Reshaping a nanobody against an IS110 family transposase

The surface this nanobody covers is a patch of strands, helices and loops on an IS110 family transposase from Actinomycetes, with hydrophobic side chains lying among polar and charged ones. All structures and outcomes here are model predictions, and none has been tested experimentally.

The target: MGQVIIGMDPHKRSATIEIINDREKIFAQGRFDTDHAGYQTMLKLGRQHKDRIWAVEGCIGIGKHIAQRLVADGEIVVDVPAKLSARARVFDTGQGRKTDPVDAHHVAVAALCSKGCGRLPSTM

The starting nanobody: QVQLQESGGGLVQSGGSLRLSCAASRNISDFNQMGWYRQAPGNQRELVASILSRGNTYYVDSVKGRFTISRDIAENTVYLQMNSLNPEDTAVYYCKGIIVEGLKVSEYWGKGTQVTVSS

This is the structural model for those sequences.
């Protein structure tokens, strides 16, 4: 099992995750309540991959609480600003669709391409 | 090569305060996550506090309200202000930095600084 990024698109009482590798192969995806049971389920799914990084949208906003829980549990968390994931969504789809699995995918891709991969326009 | 160097440890009476410093050899804004860990004799190294790339912080329950993690980007230094210390806080304190580049994770540790809290 190679390295994965776990893209997370958090909402008020739930979060959508998608687990991908560097070739964007999808190993898992789902939407979970962020109560104790839902969080534990997401954590268990992520921990099926020994080498993993959680890419969480908006760690200073909507994702703050779940990012703090992940950090407390010893997980590596990367903050993905909503601007960056939105750019990945528009570039990949041409539209800002609201389907939760697609949003989590673009969070993961934004984190994967933080060093300017060919899928995102160079803006810096 | 990234280097992290802790300072500020020492012996302090219960109820006292200490401020730990972790000086980095590169811009601390390059780290996705920095934090403080501690290890008492016979125990596993445990997280104490973390600060993420945009300044958001996290603390374990046992130190909430007593410890404050902060950083000074201009000085390339991360701090841990430790107030209301008790003997259970006695440990070697380590600074950790994590740089994430796509899927590549690089972890860096300081050498540690001893904190001893007497009753």
């Amino acid at each position: 099992m190679g390295q994965v990024i776990i893209g997370m698109d958090p909402h008020k009482r739930s979060a959508t995750i998608e687990i991908i590798n560097d070739r964007e192969k999808i190993f898992a995806q789902g939407r979970f309540d962020t109560d104790h049971a839902g969080y534990q389920t997401m954590l268990k799914l992520g921990r099926q991959h020994k080498d993993r990084i959680w890419a969480v949208e908006g760690c200073i906003g909507i994702g703050k609480h779940i990012a703090q829980r992940l950090v407390a549990d010893g997980e590596i968390v990367v903050d993905v600003p909503a601007k960056l994931s939105a750019r990945a969504r528009v570039f990949d789809t041409g539209q800002g669709r609201k389907t939760d699995p697609v949003d989590a995918h673009h969070v993961a891709v934004a984190a994967l391409c933080s060093k300017g991969c060919g899928r995102l326009p160079s803006t810096m | 090569q990234v280097q992290l160097q802790e300072s500020g440890g020492g012996l302090v009476q219960s109820g006292g305060s200490l401020r730990l410093s972790c000086a980095a050899s590169r811009n601390i804004s390059d780290f996705n996550q920095m934090g403080w860990y501690r290890q008492a004799p016979g125990n596993q190294r445990e997280l104490v506090a973390s600060i993420l790339s945009r300044g958001n912080t996290y603390y374990v329950d046992s130190v909430k309200g007593r410890f404050t993690i902060s950083r000074d980007i201009a000085e390339n230094t991360v701090y841990l202000q430790m107030n209301s210390l008790n003997p259970e806080d006695t440990a070697v304190y380590y600074c950790k930095g994590i740089i994430v580049e796509g899927l590549k994770v690089s972890e860096y540790w300081g050498k540690g600084t001893q904190v001893t809290v007497s009753s």

Residues are numbered sequentially along each chain, and mutations are always in the binder. Its CDR2 lies against the target's C59–I60 loop, the Q68–A72 helix face, D79 and P81. CDR3 covers the target's strand residues I5, I53, I76 and V78 and reaches K115. The starting design is our first lead.

If the binder takes on G102H, its engagement with the target will likely be impaired. This CDR3 glycine grazes the target's I5, I53, A111, L112 and S114. Histidine rests on target G116 instead, while the binder's V100, E101 and L103 lose their respective contacts with I53, K115 and V4. The added bulk seems to unseat the loop.

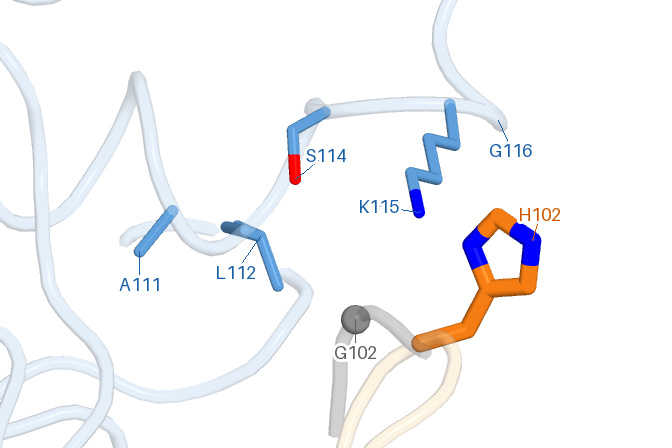
G102H near the target's A111, L112 and S114–G116, with the old side chain gray, the new one orange and target residues blue. Here and below, any dashes link polar atoms that lie close in one sampled model; the text goes by what most predictions agree on, which may be fewer bonds.

The predicted change in binding for L52F/G102I is a large decrease. L52, in CDR2, only brushes the target's V71, and the mutant has no reliable placement. Both positions grow, so crowding is plausible at either.

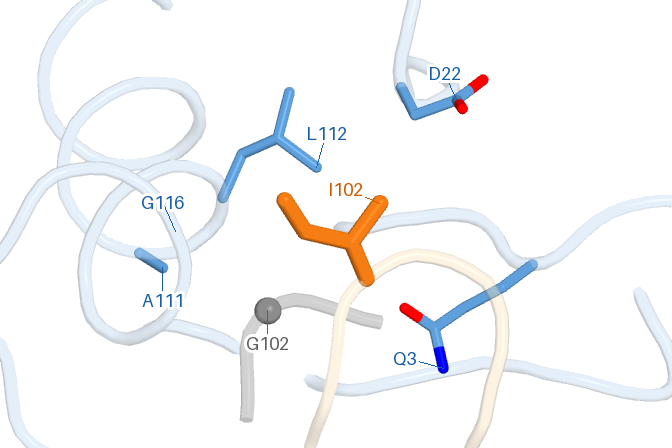
G102I with the target's Q3, D22, A111, L112 and G116.

Q33M/S50T/L52S, compared with the current lead, is predicted to bind much worse. All three original residues lightly touch target V71, and Q33, in CDR1, also skims E75–V77. No trustworthy complex emerges, and such faint contacts do not explain why.

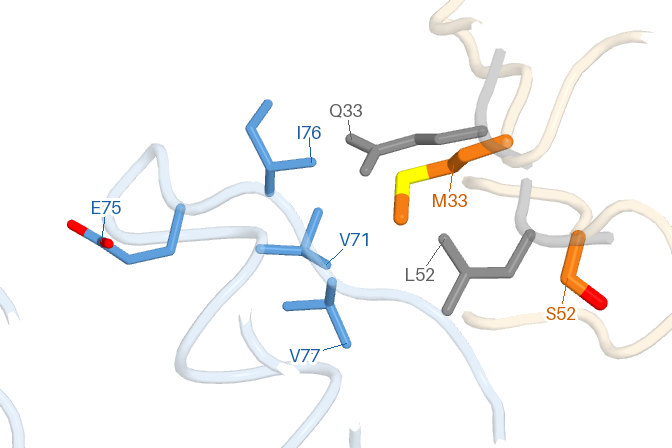
Q33M and L52S beside the target's V71 and E75–V77.

On this prediction, S53W would make binding far weaker. The small CDR2 serine sits at the edge of target D79, and with tryptophan the binder finds no convincing fit. There may be no room for a large ring here.

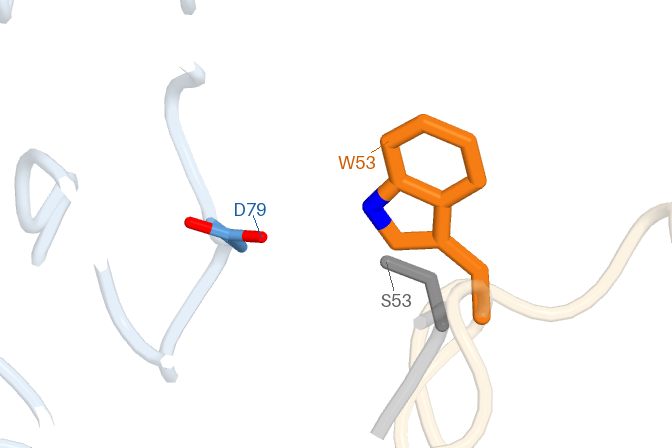
S53W next to the target's D79.

With L103V, engagement will likely be enhanced. The CDR3 leucine contacts the target's Q3, V4, I5, D22 and L112 and makes a backbone hydrogen bond to Q3. Valine keeps only the packing against Q3, I5 and D22, but the binder's N32 now meets target V78. Perhaps the shorter side chain lets the binder settle more comfortably. This mutant becomes the current lead.

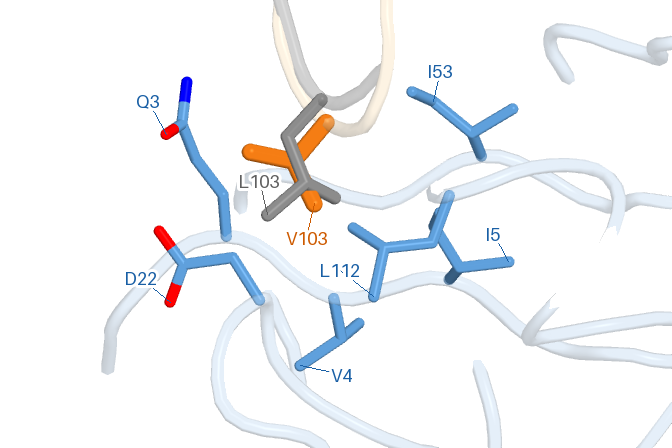
L103V among the target's Q3–I5, D22, I53 and L112.

For L52I/E101Y, the expected change in binding is an increase. Position 52 trades the target's C59, which leucine touches in the current lead, for V77. In CDR3, tyrosine lies against target K115 as glutamate did. Meanwhile the binder's R54 loses its salt bridge to D79 and its packing on I60 and P81, so the contacts do not readily explain the gain. Both mutations carry forward.

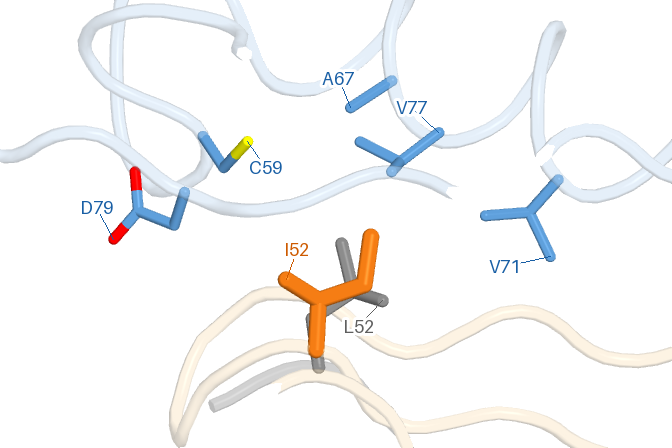
L52I with the target's C59, A67, V71, V77 and D79.

S53D/G102P is predicted to bind far worse than the current lead. Both original residues touch the target only lightly, and the mutant cannot be placed with confidence. Aspartate could be repelled by target D79, while proline could forbid a backbone shape that glycine allows.

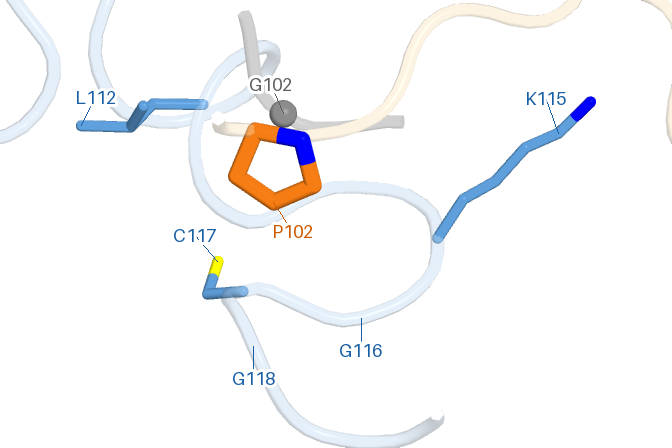
G102P near the target's L112 and K115–G118.

D30Y/I52L/Y101T would, by prediction, make binding stronger. The restored leucine reaches both C59 and V77 on the target, and the binder's R54 regains I60, P81 and the D79 salt bridge. Threonine still rests on target K115, which position 30, in CDR1, only grazes before and after. The CDR2 recovery is a tempting explanation, but no mutation is isolated. This is the new lead.

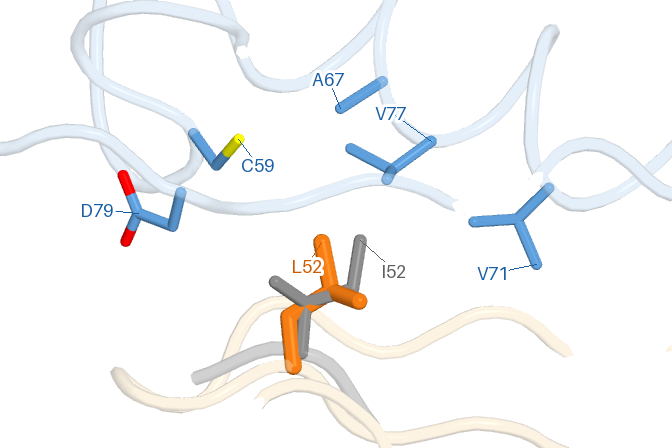
I52L with the target's C59, A67, V71, V77 and D79.

If the binder takes on S50N, its engagement will likely be preserved. Asparagine presses on target V71, which the CDR2 serine hardly reaches, and the binder's Q33 gains a hydrogen bond to the V77 backbone. However, its N56 stops packing against Q68. The changes appear to cancel, and the lead keeps serine.

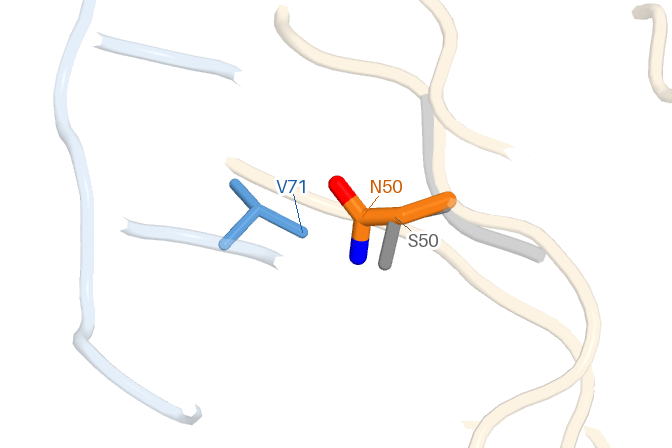
S50N beside the target's V71.

The computed effect of Y30R/L52V is a steep decrease in binding, with no dependable pose. Arginine brings positive charge near target K115, which the tyrosine skims, and valine may be too short to span the target's C59 and V77. Either could be responsible.

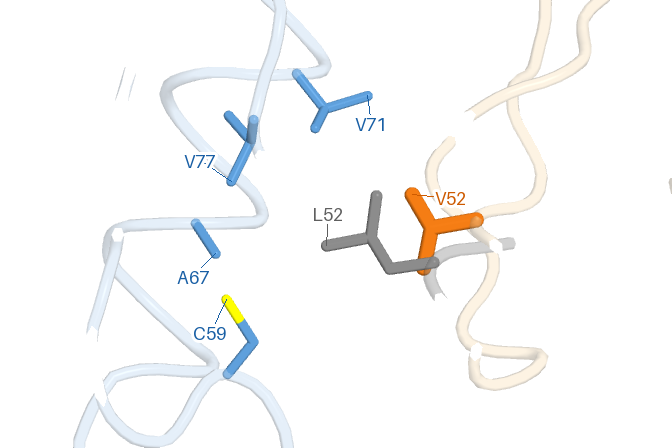
L52V with the target's C59, A67, V71 and V77.

Set against the current lead, R54K/N56D/Y58I is predicted to bind much worse. In the lead's CDR2, R54 pairs with target D79, N56 hydrogen-bonds to Q68 and the backbones of C59 and K64, and Y58 covers V71 and A72. The mutant yields no credible complex. It gives up arginine's broad charged tip, an amide hydrogen-bond donor and an aromatic ring together, so the blame cannot be divided.

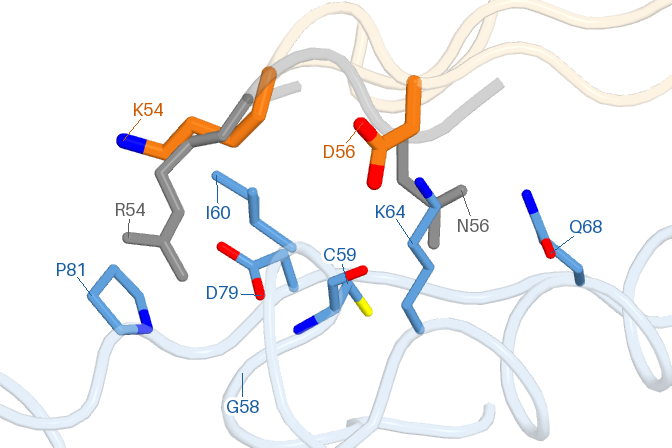
N56D and R54K with the target's G58–I60, K64, Q68, D79 and P81.

On this prediction, N56R/Y58S would make binding weaker. Arginine keeps the hydrogen bond to the target's C59 backbone but loses those to K64 and Q68, and puts its positive charge close to K64. Serine bonds to the Q68 backbone and still touches V71, but gives up A72. Repulsion and reduced helix coverage may both contribute.

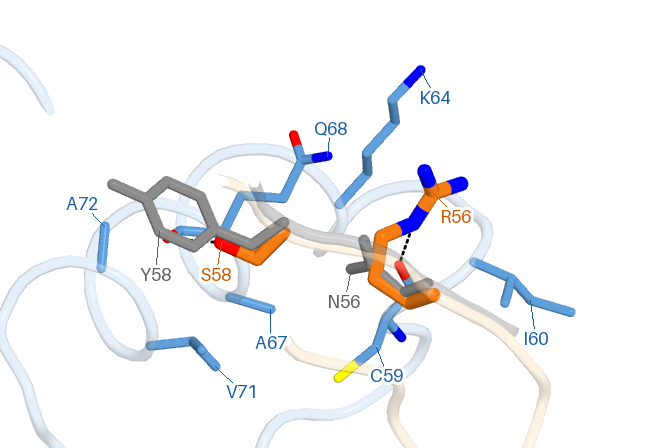
N56R and Y58S against the target's C59, I60, K64, A67, Q68, V71 and A72.

With N32A/I99E, engagement will likely stay about the same. In CDR1, alanine gives up asparagine's hydrogen bond to target K115 and most of its contact with V78. In CDR3, isoleucine only brushes K115, and glutamate finds no steady partner. The binder's V100 also loses its backbone bond to K115, while N56 and V103 shed some packing. These contacts seem dispensable, and the lead is unchanged.

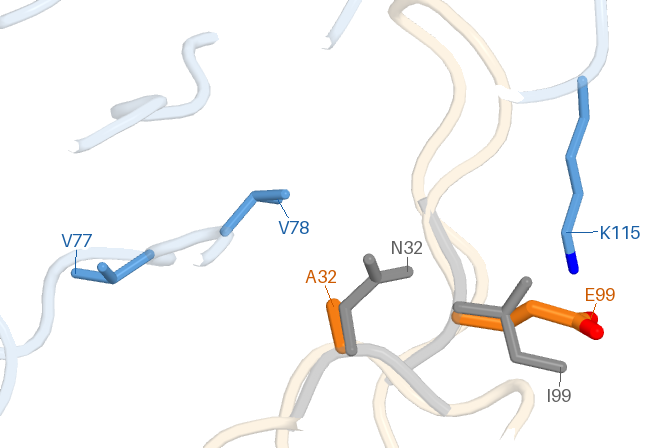
N32A and I99E near the target's V77, V78 and K115.

The predicted change in binding for G102W is a sharp decrease. Glycine sits close to the target's I5, I53, A111 and L112, and with tryptophan no reliable complex forms. Like the histidine result, this suggests a turn with little room for a side chain.

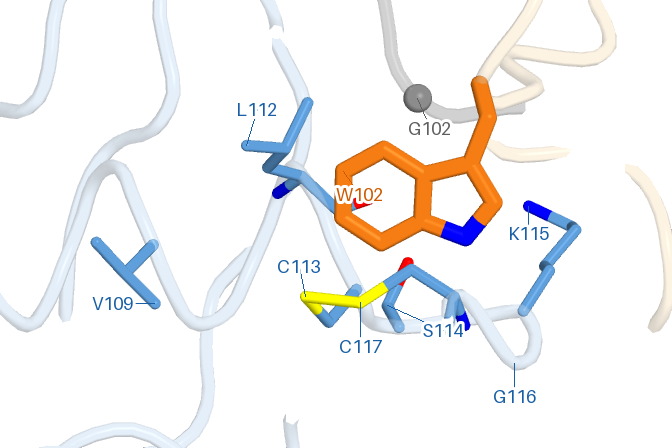
G102W laid onto the earlier design's pose, with the target's V109 and L112–C117.

L52F/V103K is expected to bind far worse than the current lead, and its placement is uncertain. Phenylalanine may crowd the target's C59 and V77, where leucine fits. Lysine puts a long, charged chain where valine nestles against the target's Q3, V4, I5 and D22. Neither is tested alone.

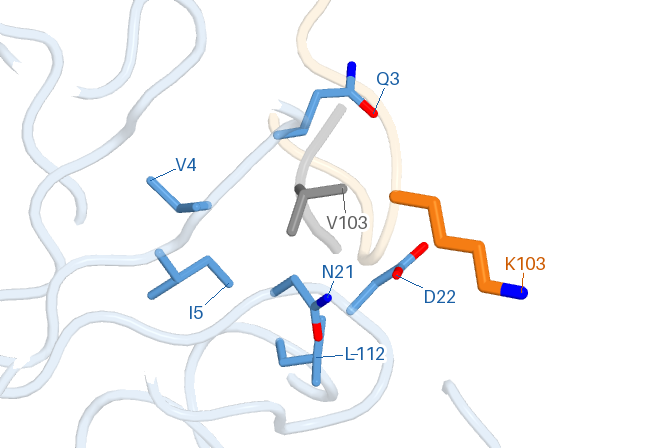
V103K laid onto the earlier design's pose, with the target's Q3–I5, N21, D22 and L112.

S50N/Y58K/V105L would make binding much weaker by this prediction, again without a convincing pose. S50N alone is neutral, so suspicion falls on the other mutations or the combination. Lysine replaces the ring covering the target's V71 and A72, and leucine enlarges the CDR3 valine resting on target I76.

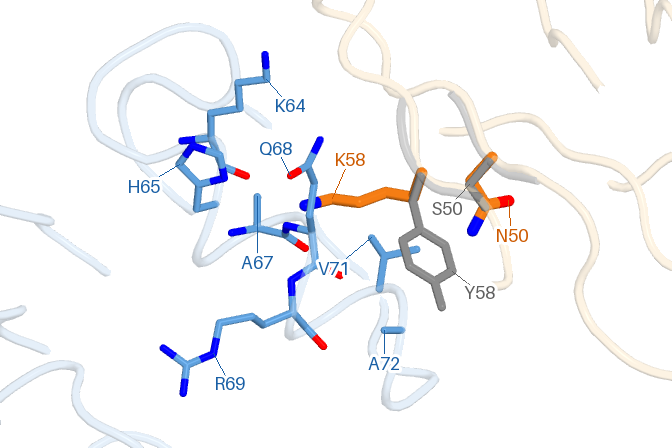
Y58K and S50N laid onto the earlier design's pose, with the target's K64, H65, A67–R69, V71 and A72.

The best design overall carries D30Y/E101T/L103V relative to the start. It is predicted to bind far better, with a confidently modelled interface.

Its sequence: QVQLQESGGGLVQSGGSLRLSCAASRNISYFNQMGWYRQAPGNQRELVASILSRGNTYYVDSVKGRFTISRDIAENTVYLQMNSLNPEDTAVYYCKGIIVTGVKVSEYWGKGTQVTVSS

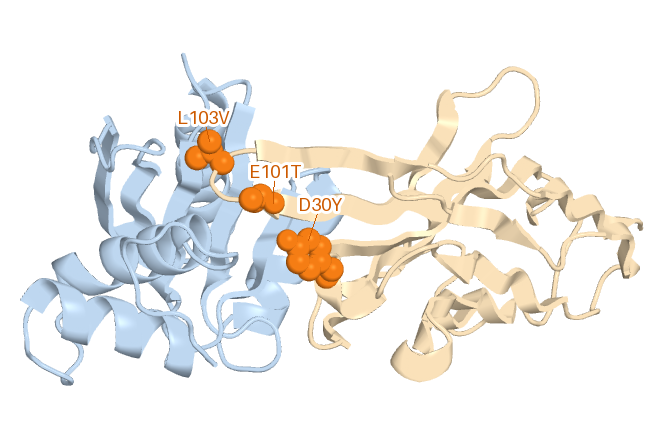
The final complex, with the target pale blue, the binder pale orange and side chains that differ from the start as orange spheres.

The predictions favor a binder whose CDR3 lays compact hydrophobic side chains on the target's strands: I98 and V105 on I76, V100 on I53 and V78, and valine rather than leucine at 103, against Q3–I5 and D22. Position 102 does best as glycine, while 101 accommodates several side chains beside target K115.

In CDR2, the favored set is leucine at 52 across the target's C59 and V77, a small serine at 53, arginine at 54 facing D79, a hydrogen-bonding asparagine at 56, and tyrosine at 58 over V71 and A72. The clearest thing to avoid is bulk at binder positions 53 and 102. Phenylalanine at 52 and positive charge at 56, 58 or 103 also look unfavorable, though that evidence comes only from combined mutations.